The target is the phage terminase small subunit from Mesorhizobium.

Target sequence: MNEVQKPPAHLRPATKKWFKTVISDFELDGHHIRLLTLAAEAWDQAQTAREVLDKDGQTFTDRFGQPKERPEVGILQNARISFARLIRELALDGDSAPEAPRTARTADYGRRR

Starting nanobody, numbered sequentially: QLQLQESGPGLVKPSETLSLTCTVSGGSISLKVFAWGWIRQPPGKGLEWIGHIFSSGTAYYNPSLENRVTISVDTSKNQFSLKLSSVTAADTAVYYCARLLPLGEDPRDYYELYRGQGTLVTVSS

Computed backbone of the complex, before any changes:
Amino acid sequence: MNEVQKPPAHLRPATKKWFKTVISDFELDGHHIRLLTLAAEAWDQAQTAREVLDKDGQTFTDRFGQPKERPEVGILQNARISFARLIRELALDGDSAPEAPRTARTADYGRRR
Amino acid sequence: QLQLQESGPGLVKPSETLSLTCTVSGGSISLKVFAWGWIRQPPGKGLEWIGHIFSSGTAYYNPSLENRVTISVDTSKNQFSLKLSSVTAADTAVYYCARLLPLGEDPRDYYELYRGQGTLVTVSS
């Protein structure tokens, strides 16, 4: 018990609580703590982008009077993708990683990416 | 391998109670981080979150169904269940059990980890 695993201070309160619960349920090494931190950040980024889109809509009018897509649309999509990949890397979705049916086991998969 | 299997009657009469059980294998229902949820998809419509329960017994429900829904967990059997009372034809749907990661203060903010195959429940005379 000489390791104190504090969630990063910049996470939202609910995401900090989630971070602590993961650490309570699982023994994570330093590599997995870094992955968990990135997953928590991606979740918060997705939530922030969603809040902007919910409040302000998916489009805005630029200085030339043209409708443009808010950058938060892409940010939300990318954050959700990043979160899903990091959760898969942490194997939190099951005792064995979900896999494409034809993919070799994780060592070769991770090597190619 | 985590496996979630829905079981229960596929036909329920109007005004009666829909009752489903989800059996979890290949993983423990007792882990605190996971929620165990029920999601349904009416014909031709999108997915609707019904609710979920933690191994502690703390449950959260979709406000539109809250008066009619009860979710229970039995950690000794590695199972959780759904009861939806006073059903109508509008409750006809494919019902899925799922393992979820709720991450926000709003219980509707969750990441779906694993979903069972689903079971069709028809409400009909």

All structures and binding outcomes here are computed predictions, with no experiment behind them.

Problem: In the starting binder, the first baseline, V33 of CDR1 rests against target T21 and D25, with a backbone hydrogen bond to D25. L103 of CDR3 sits among target W18, W43 and F83. What do V33I and L103I do to affinity?

Solution: They lower predicted affinity sharply, and the baseline stays. The mutant has no reliable pose, so its contacts cannot be read. Isoleucine may be the wrong shape at either site.

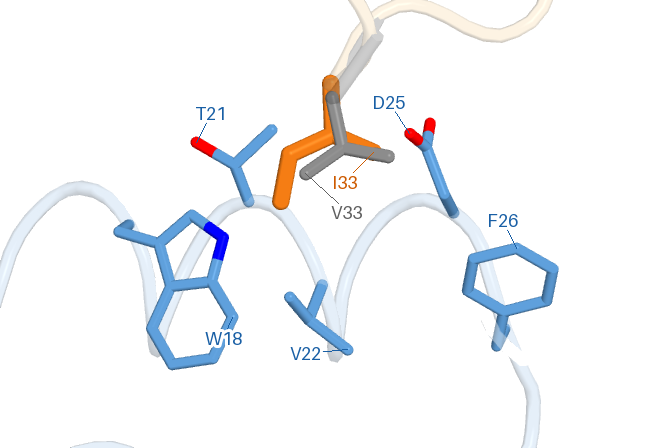
V33I laid onto the earlier pose, with the old side chain gray, the new one orange, and target W18, T21, V22, D25 and F26 blue. The close-ups each come from a single predicted structure, whose polar contacts are dashed; the discussion ignores those that don't recur across predictions.

Problem: Binder L31 in CDR1 lies against target D25 and F26, while P102 in CDR3 grazes target W18. L31R with P102I: keep or toss?

Solution: Keep; predicted binding improves, and this becomes the baseline. R31 retains the packing and adds a hydrogen bond to the target D25 backbone, while I102 still only grazes W18. Binder K32 loses its bond to target S24, and binder L113 leaves target D93. Arginine's long stem and polar tip may suit this spot, but either change could be responsible.

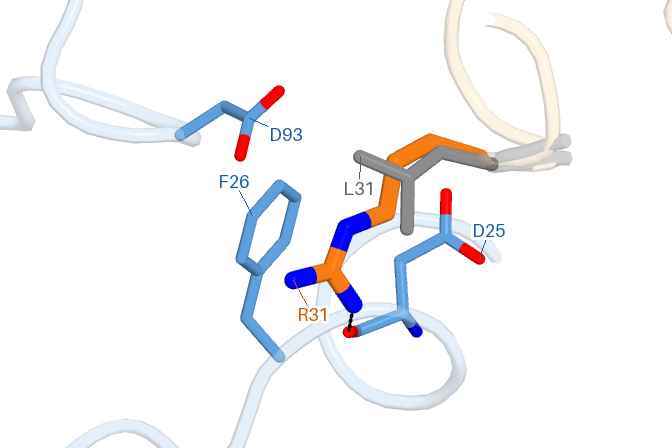
L31R beside target D25, F26 and D93.

Problem: In CDR1, S28 has no lasting target contact, and K32 makes a backbone hydrogen bond to target D25. Is the S28G, K32D mutant at least as good as the baseline?

Solution: No, its predicted binding falls short. G28 brushes target D95. D32 keeps the backbone bond but puts a negative charge near target D25, so repulsion is a plausible cause, though glycine may also loosen the loop.

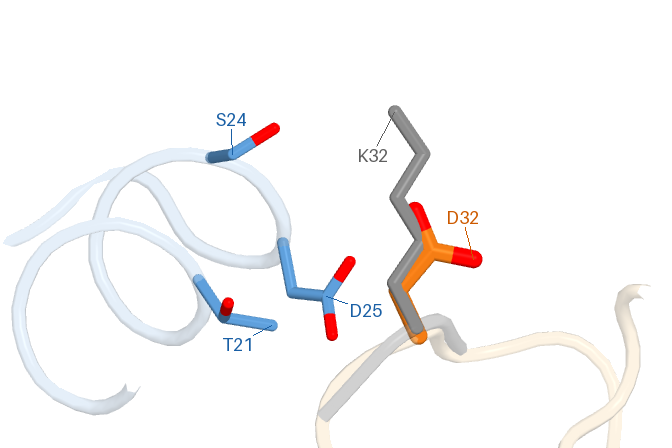
K32D with target T21, S24 and D25.

Problem: Binder R31 contacts target D25 and F26 and bonds to the D25 backbone. G104 in CDR3 just reaches target A14 and W43. Do R31L and G104Y help or hurt?

Solution: They hurt predicted binding. L31 keeps the packing without the hydrogen bond, and Y104 lies on target W43 and Q47. Binder L2 meets target G94, and binder K32 regains target S24. The lost bond or the loss of glycine's flexibility may outweigh these additions.

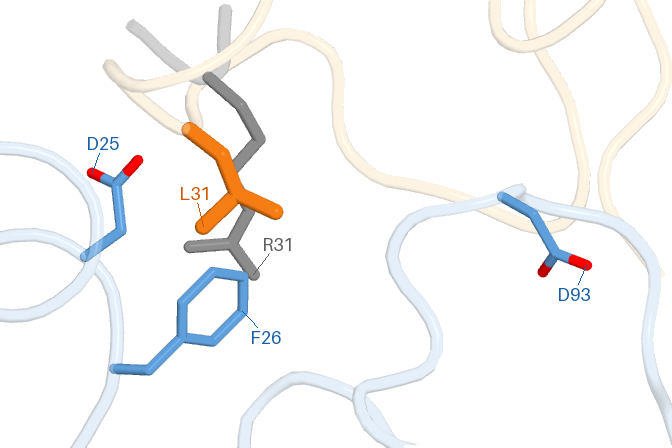
R31L near target D25, F26 and D93.

Problem: Binder K32 and V33 both make backbone hydrogen bonds to target D25, and V33 nestles against target T21, V22 and D25. What do K32R and V33I do to affinity?

Solution: Computed affinity drops steeply. R32 gains a salt bridge to target D25 and a hydrogen bond to target S24. I33 trades packing on D25 for target F26, and binder R31 also stops packing on D25. The larger side chains may unsettle how CDR1 sits.

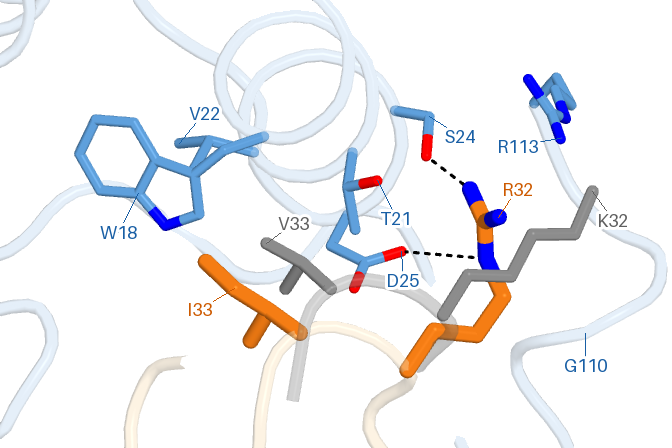
V33I and K32R with target W18, T21, V22, S24 and D25.

Problem: In CDR3, R99 skims target L92, D93 and D95, and L113 only brushes target I87. R99N with L113Q: keep or toss?

Solution: Keep; modelled binding improves, and both changes join the baseline. N99 has no stable contact, while Q113 leans on target I87 and hydrogen-bonds to the target L92 backbone. Binder L2 gains target D93 and binder Y111 gains I87, though binder V33 loses target V22. Glutamine seems to suit a site offering both a nonpolar side chain and exposed backbone, but R99N may contribute too.

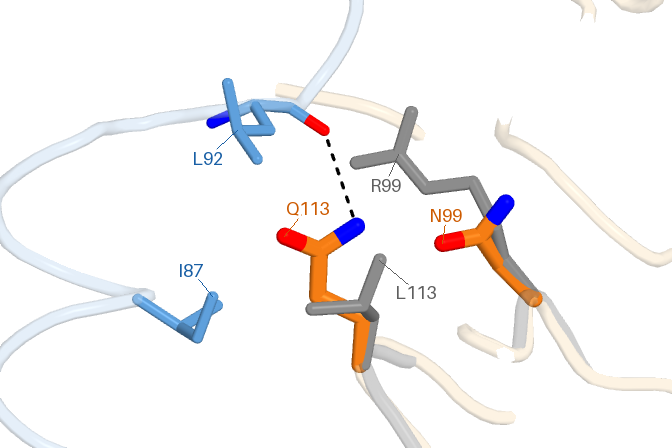
L113Q and R99N with target I87 and L92, the old binder laid onto the new pose.

Problem: S56 in CDR2 makes no consistent contact with the target. Does the S56D mutant at least match the baseline?

Solution: Yes, it surpasses it in predicted binding and becomes the baseline. D56 makes no consistent contact either, so the contacts do not explain the gain.

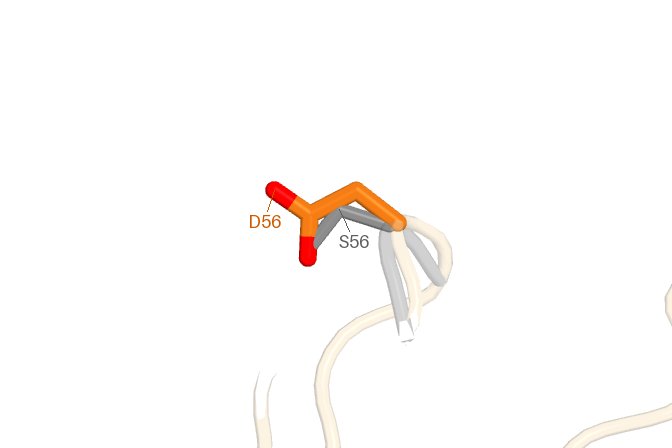
S56D, the old binder laid onto the new pose, with no target residue near enough to draw.

Problem: Binder R31 lies along target D25 and F26, bonding to the D25 backbone. Y111 in CDR3 covers target F83, A84 and I87. Do R31K and Y111I help or hurt?

Solution: They hurt predicted binding badly. K31 reproduces arginine's contacts, whereas I111 touches target W43 and F83 and gives up A84 and I87. Losing the broad ring over this helix is the likelier cause, although the changes are not separated.

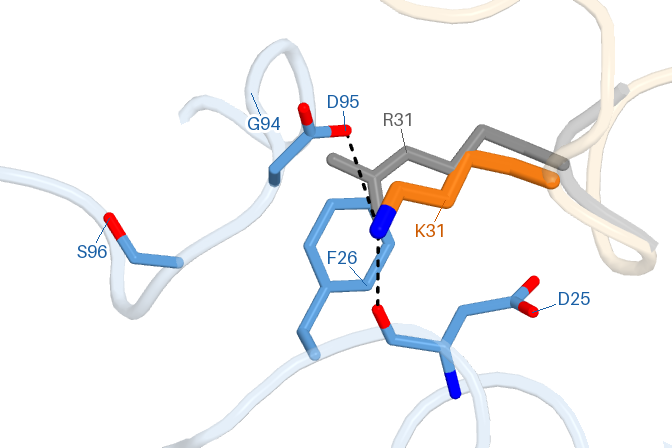
R31K with target D25, F26, G94, D95 and S96.

Problem: F34 in CDR1 touches target F26 and L92. Binder Q113 meets target I87 and bonds to the target L92 backbone. What do F34V and Q113Y do to affinity?

Solution: They greatly lower expected affinity. V34 touches target D93 in place of both hydrophobic partners. Y113 contacts I87 and D93, and its hydrogen bond goes to the I87 backbone. Binder V33 gains target V22, while binder D109 leaves target W43. Both changes let go of L92, which may underlie the loss.

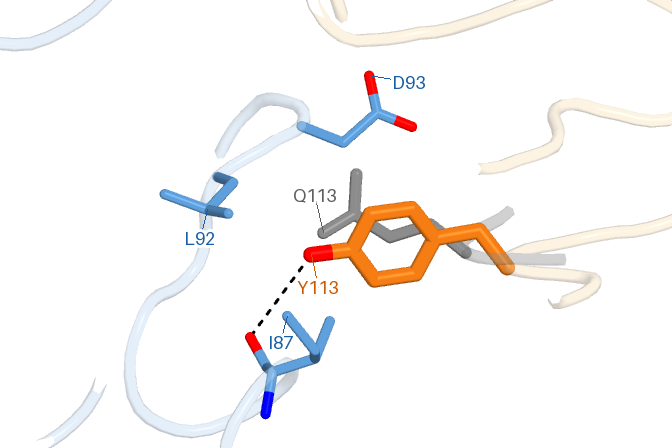
Q113Y beside target I87, L92 and D93.

Problem: Binder L103 sits among target W18, W43 and F83, and binder Y111 spans target F83, A84 and I87. L103F with Y111W: keep or toss?

Solution: Toss; predicted binding is far worse. F103 keeps the same partners, and W111 loses I87. So small a difference in contacts hardly explains the drop, though the bigger rings may crowd each other around F83.

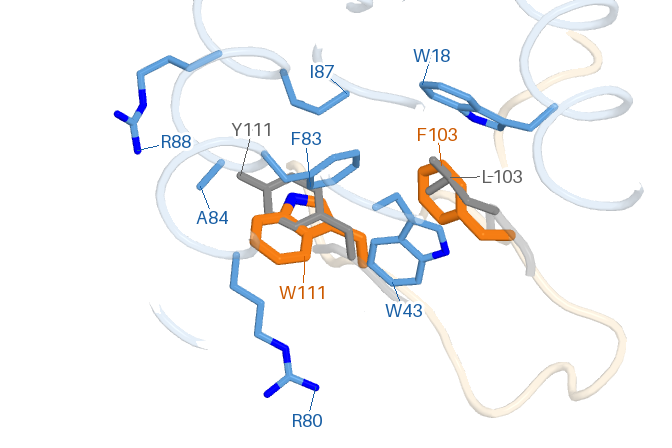
Y111W and L103F with target W18, W43, F83, A84 and I87.

Problem: Binder Y111 covers target F83 and A84 and shares target I87 with binder Q113, which bonds to the target L92 backbone. Does the Y111F, Q113D mutant measure up to the baseline?

Solution: No, it falls short in computed binding. Both positions lose I87, and the L92 bond disappears. D113 instead forms a salt bridge and a backbone hydrogen bond with target R88, which binder Y114 also meets. The new charge pair apparently cannot replace the hold on I87 and L92.

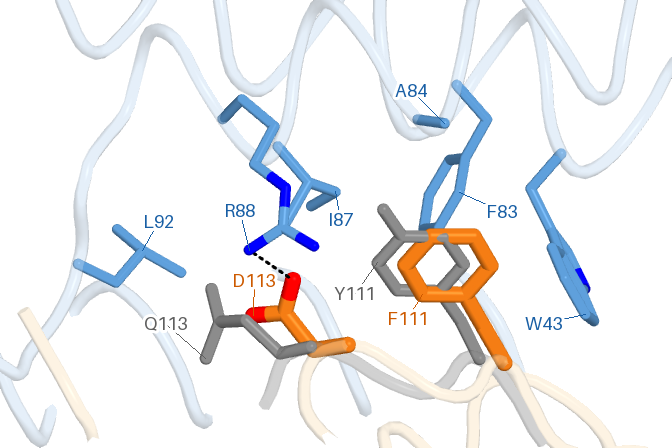
Y111F and Q113D with target F83, A84, I87, R88 and L92.

Problem: Binder V33 fits against target W18, T21 and D25 and, like binder K32, makes a backbone hydrogen bond to D25. Do K32Y and V33A help or hurt?

Solution: They hurt modelled binding severely. The backbone bonds survive, but the pose shifts. Y32 lies on target T21 and D25, while A33 packs only against target T21 and V22. Alanine may be too small to seat the loop, or tyrosine may displace it.

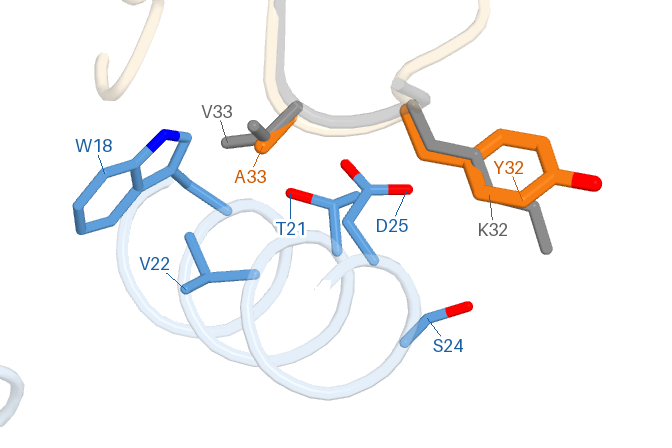
V33A and K32Y with target W18, T21, V22, S24 and D25, the old binder laid onto the new pose.

Problem: Binder I102 grazes target W18, and binder Q113 engages target I87 and the target L92 backbone. What do the reversions I102P and Q113L do to affinity?

Solution: Predicted affinity falls a long way. The L113 side chain cannot make the hydrogen bond and scarcely reaches I87, which probably costs something. P102 grazes W18 just as isoleucine does, so any effect there may come through loop shape.

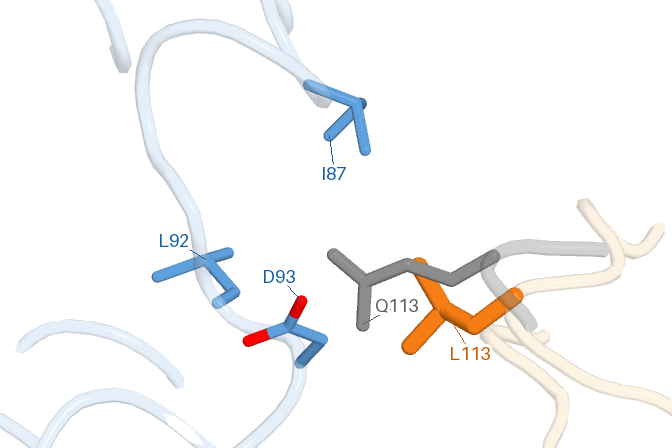
Q113L near target I87, L92 and D93.

Problem: Binder K32 has a backbone hydrogen bond to target D25, and binder I102 lightly touches target W18. K32R with I102P: keep or toss?

Solution: Toss; computed binding worsens greatly. R32 again adds a salt bridge to D25 and a bond to target S24, and P102 keeps the light touch. Binder V33 gains target F26, while binder D109 slips off target W43. The contacts explain little here. Proline may constrain CDR3 unfavorably, but both changes appear in earlier large losses, so neither can be singled out.

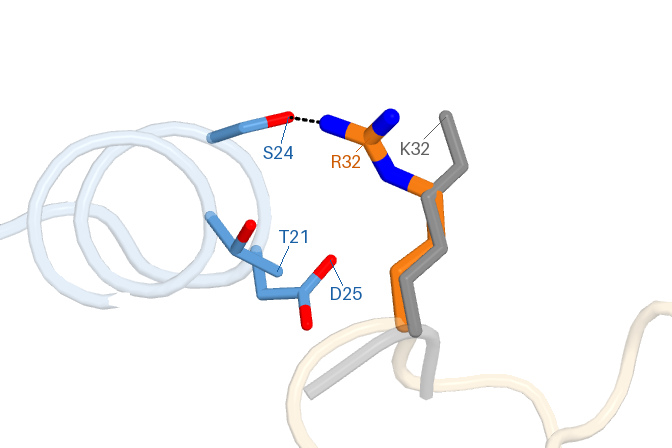
K32R beside target T21, S24 and D25.

Problem: Binder Q113 rests on target I87 and bonds to the target L92 backbone. Is a mutant with only Q113L at least as good as the baseline?

Solution: No, its predicted binding is weaker. L113 loses the bond and most of its contact with I87, suggesting that glutamine's amide anchors this end of CDR3. The loss is smaller than when I102P accompanies it, which implies that I102 matters despite its faint contact.

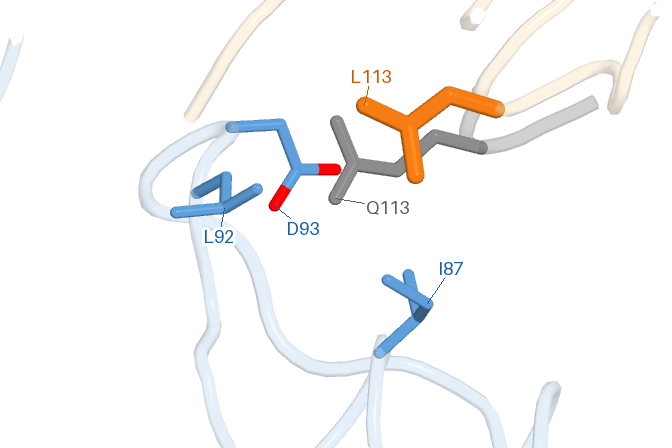
Q113L with target I87, L92 and D93.

Problem: Binder F34 bridges target F26 and L92. Does F34V alone help or hurt?

Solution: It hurts predicted binding heavily. V34 makes no lasting contact, and binder Q113 loses its bond to L92, although binder K32 gains packing against target D25. Valine is probably too short to span the two target loop residues. This change could by itself account for the large loss seen when it is paired with Q113Y.

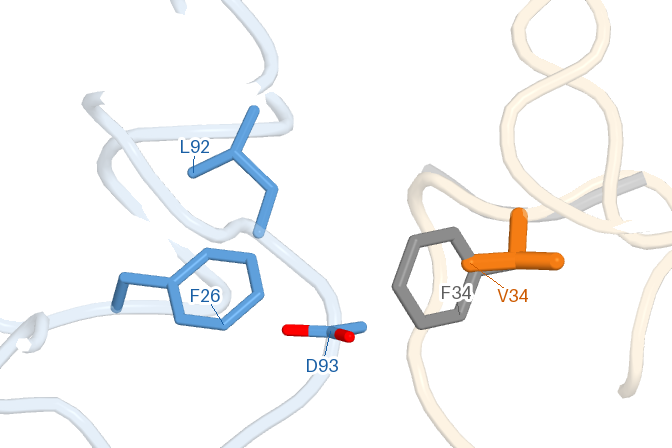
F34V near target F26, L92 and D93.

Problem: Binder V33 sits against target W18, T21 and D25, with a backbone bond to D25. What does V33L do to affinity?

Solution: It lowers expected affinity. L33 keeps all of those contacts and adds target V22, F26 and L92, yet binder D109 loses target W43. Touching more residues need not mean fitting better, and the extra bulk may nudge the rest of the interface out of place.

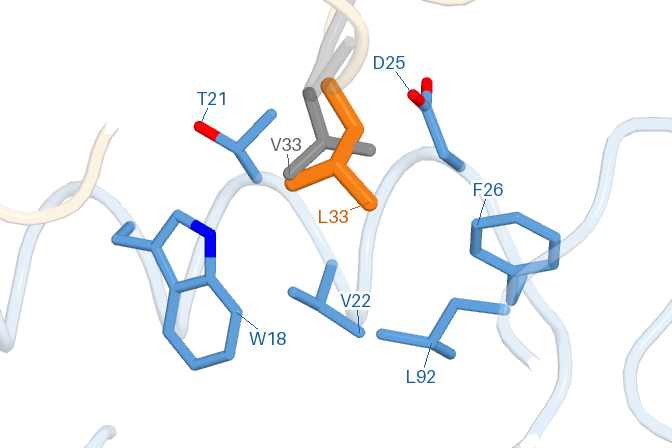
V33L among target W18, T21, V22, D25, F26 and L92.

Problem: L101 in CDR3 leans on target I87, and binder Y111 covers target F83, A84 and I87. L101S with Y111F: keep or toss?

Solution: Toss; modelled binding is much weaker. S101 has no stable contact and F111 retains only F83, while binder V33 picks up target V22. Uncovering the nonpolar A84 and I87 is the likely cost, and both changes may share in it.

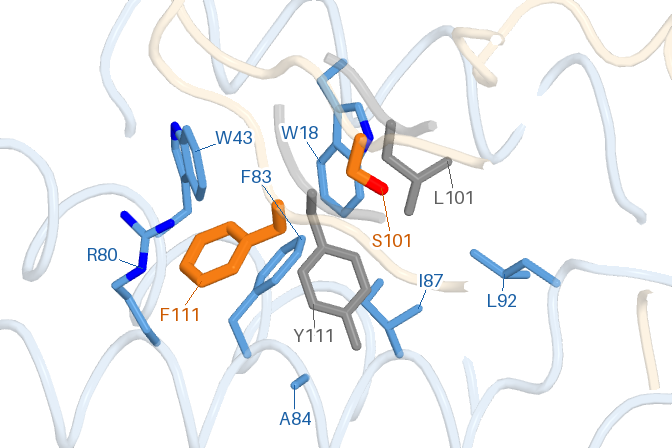
Y111F and L101S with target W18, W43, F83, A84, I87 and L92.

Problem: Binder V33 meets target W18, T21 and D25, and binder Y111 meets target F83, A84 and I87. Does the V33K, Y111F mutant hold its own against the baseline?

Solution: No, its predicted binding falls far short. No dependable pose emerges, so there are no contacts to compare. A long, charged lysine in valine's largely nonpolar niche is a reasonable suspect, but Y111F may add to the damage.

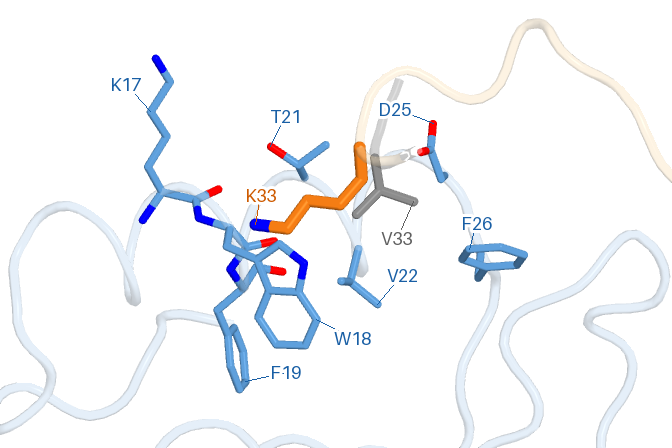
V33K laid onto the earlier pose, with target W18, T21, V22, D25 and F26.

The best design carries L31R, S56D, R99N, P102I and L113Q. It has a confidently modelled interface and is predicted to bind far better than the starting nanobody.

Final sequence: QLQLQESGPGLVKPSETLSLTCTVSGGSISRKVFAWGWIRQPPGKGLEWIGHIFSDGTAYYNPSLENRVTISVDTSKNQFSLKLSSVTAADTAVYYCANLLILGEDPRDYYEQYRGQGTLVTVSS

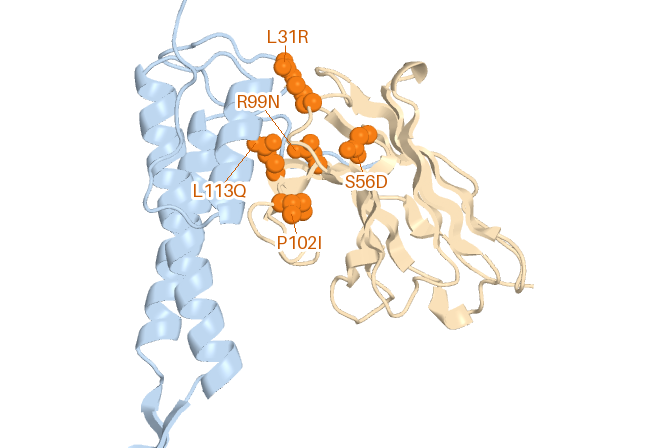
The whole final complex, with the target pale blue, the binder pale orange, and side chains that differ from the start as orange spheres.

The predictions favor a binder that holds this target with CDR1 and CDR3. In CDR1, positions 31 to 33 make hydrogen bonds with target D25. Position 31 appears to suit a long hydrogen-bond donor such as arginine, 33 a compact valine, and 34 an aromatic ring that reaches target F26 and L92.

In CDR3, they favor leucine at 103 among target W18, W43 and F83, with leucine at 101 and tyrosine at 111 covering the target helix around A84 and I87. Glutamine at 113 combines packing with a bond to the target L92 backbone, and binder D109, never varied, pairs with target R50 and Q47. Isoleucine over proline at 102 and aspartate over serine at 56 are also preferred, for reasons the contacts do not reveal.

The predictions argue against shrinking F34, enlarging V33 or swapping Q113 for leucine. On the weaker evidence of paired changes, they also discourage alanine or lysine at 33, a negative charge at 32 beside target D25, and replacing L101, L103 or Y111. Extra contacts, even salt bridges, do not reliably improve predicted binding when existing packing is lost.